The target was maltokinase from Corynebacterium.

Target sequence: MTNYEQMLAEARFYGAKSEAIDAVDVIDSRLVGHYRHELLQVTHGGVQDFYQVLTDADGDALHRSQPAGAYARSLAESRLGTVHGSFPYPADAPVRAFEGEQSNTSLIVEADPPVMLKAFRKLEAGLNPDVELLSRIGDCPHVAGVYGWVTQEIGRETYTLAMAQQFIEGGRDGWELALSYARTGGSFAEEARMLGEATRAVHVALAAEFGVEEQHAEIRAGELDRHLEQLAARNPDVEKHANQAHDLYASLAGEMTTVHRVHGDLHLGQVLRTDDRYLLIDFEGEPARSLADRQLPDSPLRDVAGVLRSLDYAAHFHADSPDPQKWVAEASEAFLAGYGIRRTPLLDAYVLDKALYEVVYEADNRPDWVGIPLSAVTRLLS

Starting binder sequence: GIITRAEFEELYDLIEAMADPDLSPEDREEAKREALEMLDEFAGDPHGVMMAQRPLFRVEAYQLR

All structures and binding effects described here were computed, and none was measured experimentally.

The first trial introduced Arg58Asn into helix 3 of the binder. Arg58 formed a salt bridge with target Asp173, lay against Leu272 and hydrogen-bonded to the Gly269 backbone. The mutation was predicted to weaken binding, and the starting design remained the parent sequence. The variant could not be placed reliably on the target, so its contacts were unknown. In this particular sequence, the interface may have depended on the reach or charge of arginine.

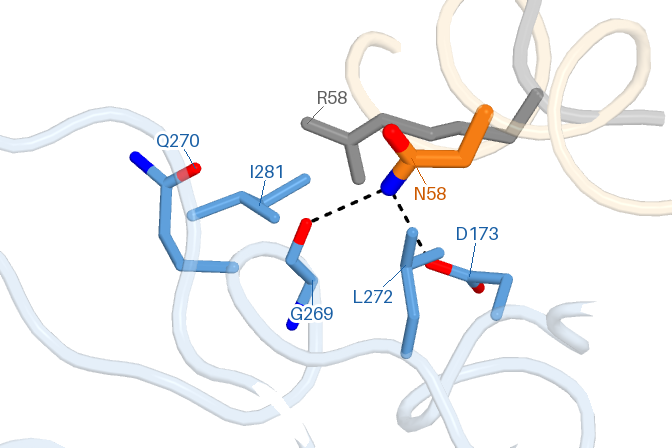
Arg58Asn near target Asp173, Gly269 and Leu272, with the old side chain in gray, the new one in orange and target residues in blue. Here and below, any dashes link polar atoms that lie close in one sampled model; the description keeps to bonds found in a majority of the models.

Trial 2 tested Arg58Lys at the same site beside target Asp173, Gly269 and Leu272. Predicted binding was essentially unchanged, and the mutation was not kept. Lysine reproduced the salt bridge, the backbone hydrogen bond and the packing, suggesting that either long, positive side chain could serve here.

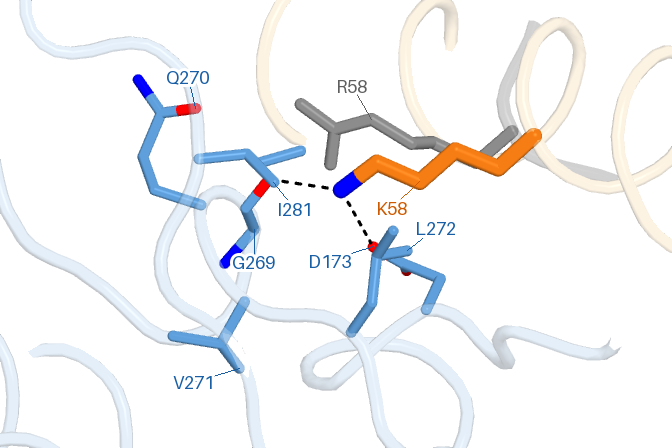
Arg58Lys with target Asp173, Gly269 and Leu272.

In trial 3, Phe57Gln replaced a helix 3 ring that rested against target Phe98, Glu101 and Ser106. The variant was predicted to bind about as well as the parent sequence, which was retained. Glutamine only grazed Phe98 and Glu101, and binder Phe8 lost contact with target Arg366. The ring apparently contributed less than its packing implied.

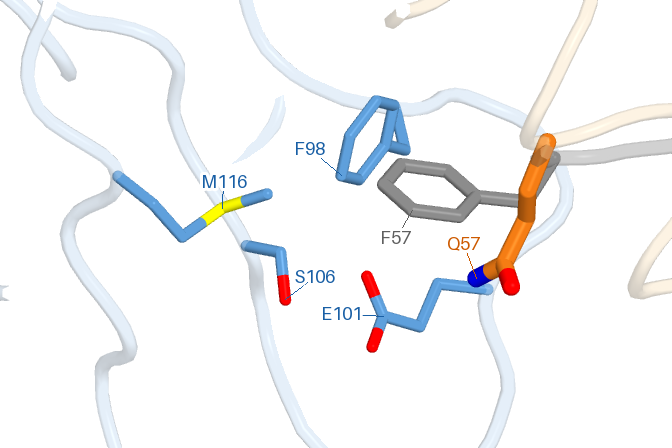
Phe57Gln with target Phe98, Glu101 and Ser106.

Trial 4 made the mutation Ile2Val in the binder's N-terminal loop, where isoleucine contacted target Asn365. No appreciable change in binding was predicted, and Ile2 stayed. Valine still met Asn365 and also touched Arg366, so the smaller branched side chain seemed an adequate substitute.

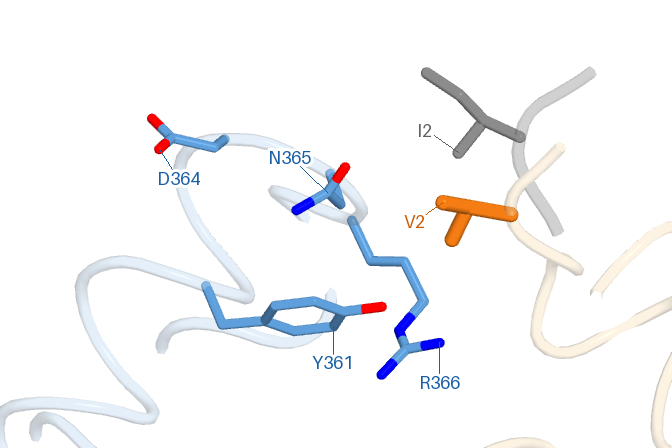
Ile2Val with target Asn365 and Arg366.

Pro46Ala, in trial 5, altered a residue near the start of helix 3 that only brushed target Gln102. The result was a large predicted loss, and the mutation was discarded. No dependable bound arrangement emerged. So light a contact could hardly explain the effect; the rigid proline may instead have helped to initiate and position the helix.

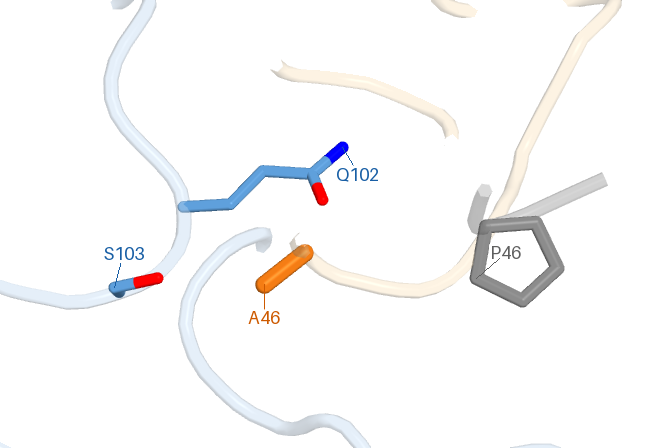
Pro46Ala, overlaid on the earlier design's pose, with target Gln102 and Ser103.

Trial 6 introduced Pro55Thr in the middle of helix 3, where proline made marginal contact with target Asp173 and Trp175. This mutation was predicted to stabilize the complex greatly, and the variant became the parent sequence. Thr55 settled against target Glu176. Binder Glu9 gained hydrogen bonds to target His318 and the Ala319 backbone, while binder Gln53 lost some contact with Gly100 and Gln102. Proline within a helix cannot donate a backbone hydrogen bond, so its removal probably made helix 3 more regular and let the binder seat differently.

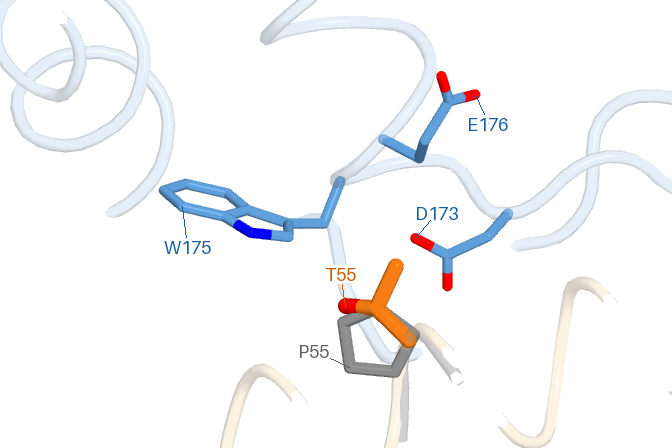
Pro55Thr with target Asp173, Trp175 and Glu176.

Trial 7 tested Arg58Glu. In the new parent sequence, Arg58 formed salt bridges with target Asp173 and Asp282, hydrogen-bonded to Gln270 and the Gly269 backbone, and touched Ile281. The variant was expected to be a much weaker binder and was set aside. Glutamate lost those polar bonds and placed a negative charge next to Asp173, making repulsion the likely cause. The hydrogen bonds from binder Glu9 to target His318 and Ala319 also disappeared.

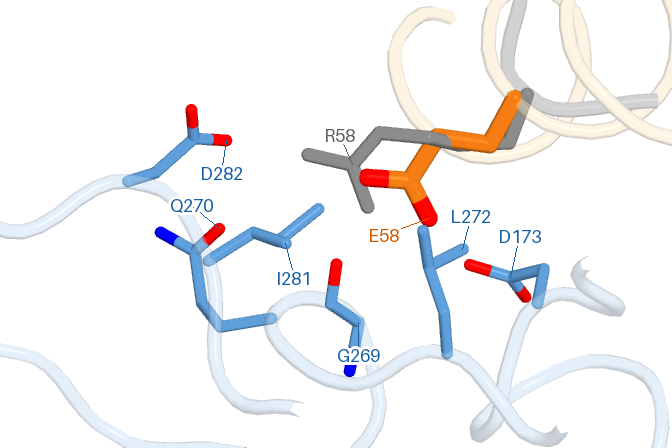
Arg58Glu with target Asp173, Gly269, Gln270 and Asp282.

In trial 8, Glu60Pro changed a residue late in helix 3 that leaned on target Phe98. It was predicted to destabilize the complex severely and was not adopted. The position of the bound variant was uncertain. A proline here probably distorted the helix that carried much of the interface.

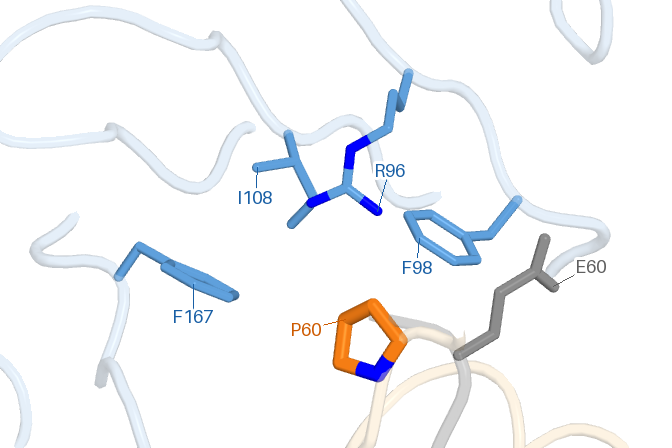
Glu60Pro with target Arg96 and Phe98.

Trial 9 applied Arg58Asn to the parent sequence containing Thr55, removing the arginine that bridged to target Asp173 and Asp282. The variant was predicted to bind better and became the parent sequence. Asn58 hydrogen-bonded to Asp173. New contacts joined binder Ile3 to target Arg366, binder Met51 to target His267 and binder Arg54 to target Gly269, although binder Ala61 lost its hydrogen bond to target Arg96. Only position 55 distinguished this variant from that of trial 1. With the proline gone, the helix may have sat so that a short, neutral side chain could engage Asp173 without the repulsion suffered by glutamate.

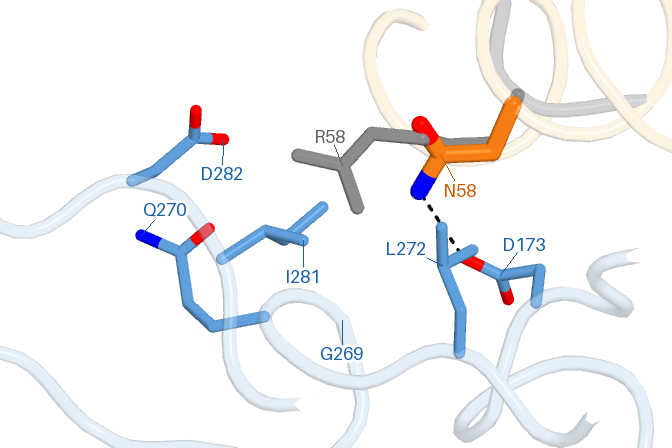
Arg58Asn with target Asp173, Gly269, Gln270 and Asp282.

Met50Gln, tested in trial 10, replaced a helix 3 residue that scarcely reached target Gln102. The predicted effect on binding was negligible, and Met50 was retained. Glutamine made no persistent contact with the target, consistent with a peripheral position that contributed little.

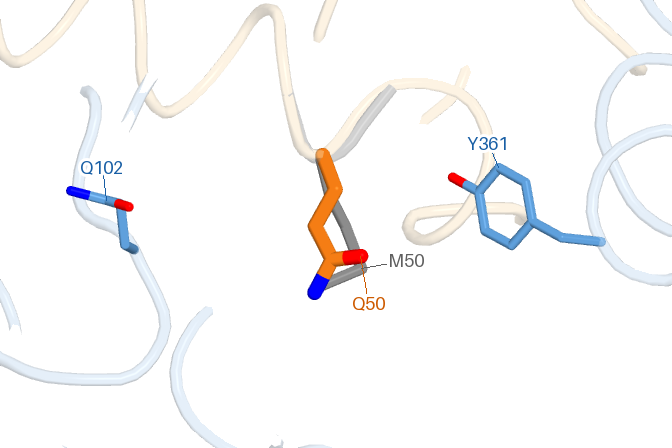
Met50Gln with target Gln102 and Tyr361.

Trial 11 introduced Leu39Tyr into helix 2, where leucine had only a glancing contact with target Arg12. The mutation was predicted to weaken binding sharply and was dropped. Tyrosine hydrogen-bonded to target Gln102, and binder His47 and Gln53 gained contacts with target Tyr361 and Glu101, respectively, but binder Thr55 left target Glu176. These changes did not readily explain so large an effect. The bulkier ring may have disturbed the packing of the binder's own helices.

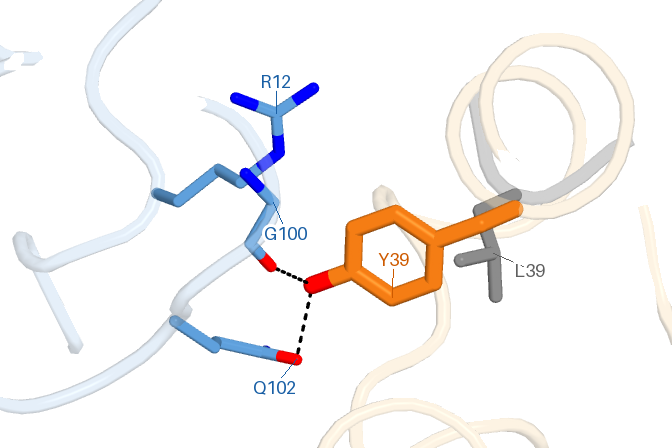
Leu39Tyr with target Arg12, Gly100 and Gln102.

In trial 12, Glu9Gln neutralized a helix 1 residue that lay against target His318 and hydrogen-bonded to it. A loss in binding was predicted, so the parent sequence stood. Glutamine still touched His318 but bonded to the Phe317 backbone instead. Binder Arg5 lost its own hydrogen bond to that backbone, and binder Ile3 and Phe8 parted from target Arg366. The amide may have competed with Arg5 and shifted helix 1.

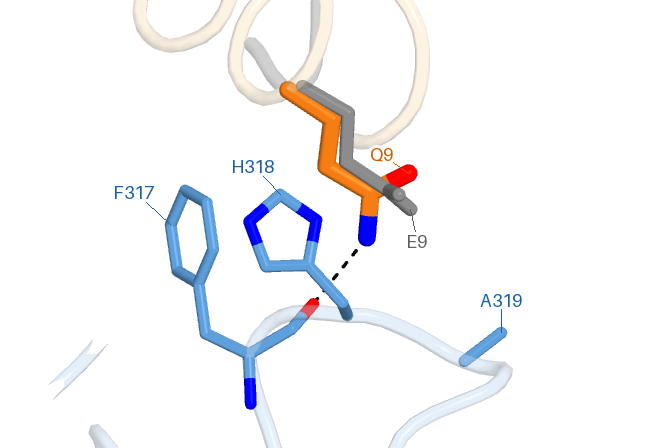
Glu9Gln with target Phe317, His318 and Ala319.

Trial 13 tested Tyr62Phe near the end of helix 3, where the ring nestled among target Met116, Phe167, Ile168, Gly171 and Leu272. The variant was predicted to bind worse and was not carried forward. Phenylalanine kept all of these neighbors, while contacts elsewhere shifted, with binder Thr55 trading target Trp175 for Asp173. The hydroxyl apparently mattered, although the contacts did not show why.

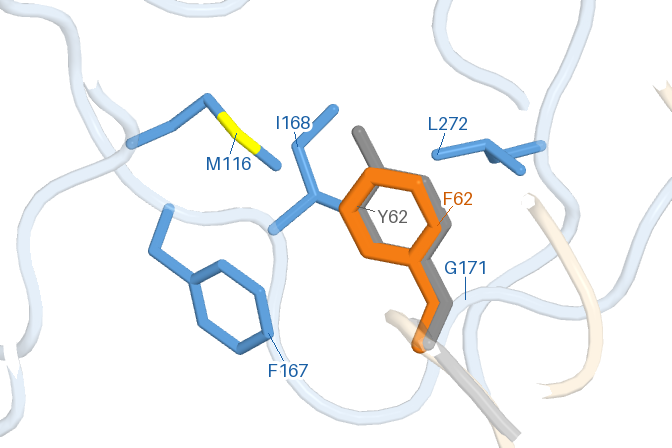
Tyr62Phe with target Met116, Phe167, Ile168, Gly171 and Leu272.

Phe8Thr, in trial 14, removed a helix 1 ring that contacted target Phe317, Arg366 and Trp369. It gave a predicted gain, and the variant became the parent sequence. Threonine kept contact with Phe317 and Trp369, though neither it nor binder Ile3 now touched Arg366. Binder His47 exchanged a backbone hydrogen bond to target Tyr361 for side-chain bonds to Tyr361 and Asn365. The smaller residue may have allowed the binder to settle more favorably against this helical surface.

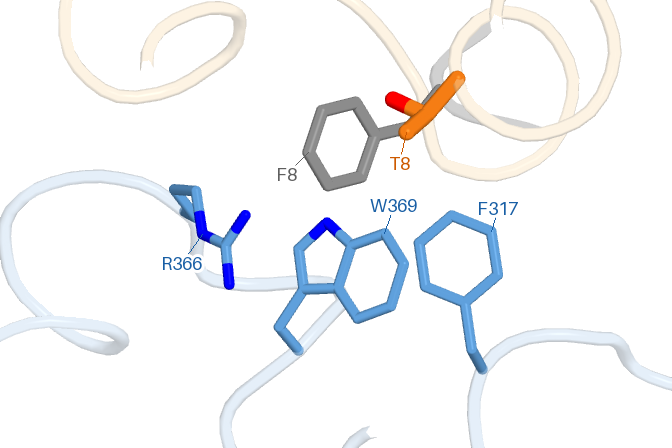
Phe8Thr with target Phe317, Arg366 and Trp369.

Trial 15 introduced Tyr12Phe into helix 1. Tyr12 hydrogen-bonded to target Trp175 and lay against Trp175, Leu179 and Phe317. The predicted stability of the complex hardly changed, and tyrosine was kept. Phenylalanine preserved the packing without the hydrogen bond. Binder Glu60 gained a salt bridge to target Arg96, while binder Arg5 lost its bond to the target's Phe317 backbone. The hydroxyl seemed dispensable on this hydrophobic patch.

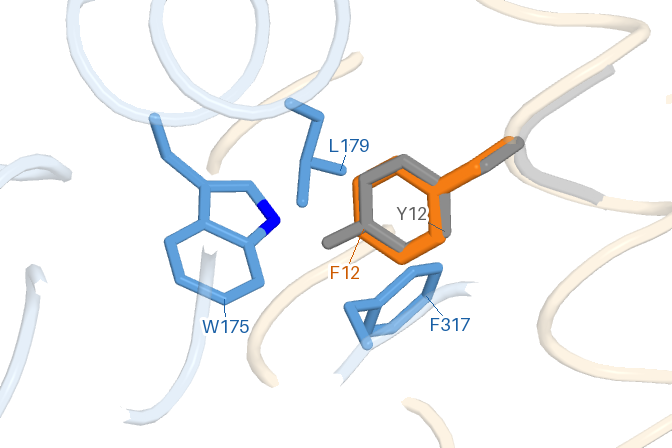
Tyr12Phe with target Trp175, Leu179 and Phe317.

In trial 16, Glu9Ile replaced the glutamate that hydrogen-bonded to target His318 and sat near the like charge of Asp320. The variant was expected to be an equivalent binder and was not adopted. Isoleucine rested against target Phe317, and the backbone of binder Arg5 gained a hydrogen bond to target Asp368. New packing and relief of repulsion may have offset the lost His318 bond, which suggested that the result with glutamine reflected more than a missing charge.

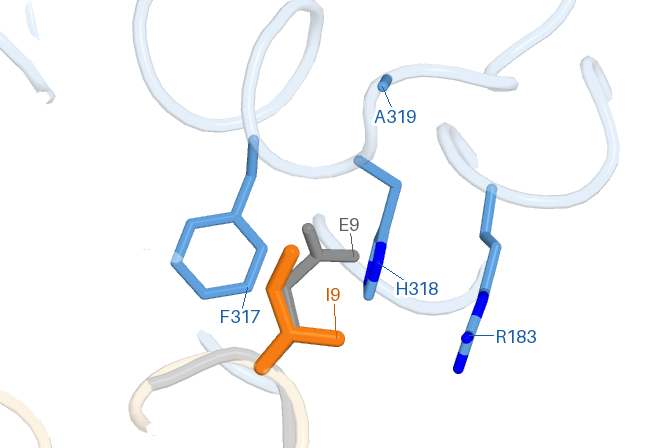
Glu9Ile with target Phe317, His318 and Ala319.

The best design was that of trial 14, carrying Phe8Thr+Pro55Thr+Arg58Asn. It was predicted to bind far better than the starting design, with a confidently modelled interface.

Final binder sequence: GIITRAETEELYDLIEAMADPDLSPEDREEAKREALEMLDEFAGDPHGVMMAQRTLFNVEAYQLR

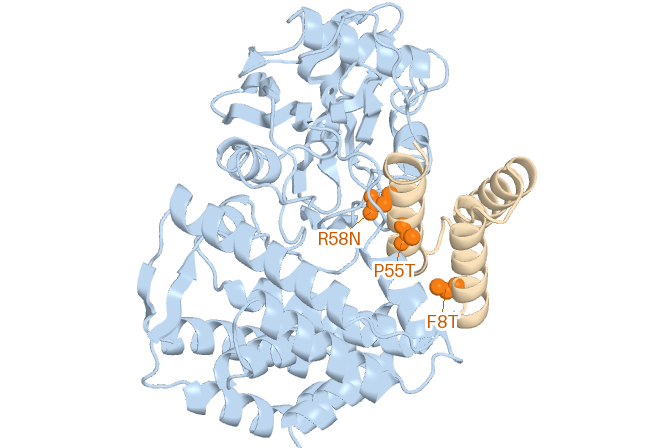
The final complex, with the target in pale blue, the binder in pale orange and the side chains that differ from the start as orange spheres.

Overall, the predictions favored a binder whose helices 1 and 3 carried most of the interface. In helix 3, they favored proline at position 46 but not at 55 or 60. With Thr55 beside target Glu176, position 58 did best with a neutral asparagine bonded to Asp173. Tyrosine was preferred to phenylalanine at position 62, against target Met116, Phe167 and Leu272, whereas positions 50 and 57 tolerated glutamine. Binder Arg5, His47, Arg54 and Arg65 made polar contacts in the final model, including salt bridges from Arg54 to target Asp282 and from Arg65 to target Glu110 and Glu169, but were not varied.

In helix 1, the predictions favored the small threonine over phenylalanine at position 8, beside target Phe317 and Trp369. They accepted either tyrosine or phenylalanine at position 12, against target Trp175 and Leu179, and glutamate or isoleucine, but not glutamine, at position 9. The largest predicted losses came from a negative charge facing target Asp173, tyrosine in place of binder Leu39, removal of Pro46 and a new proline within helix 3.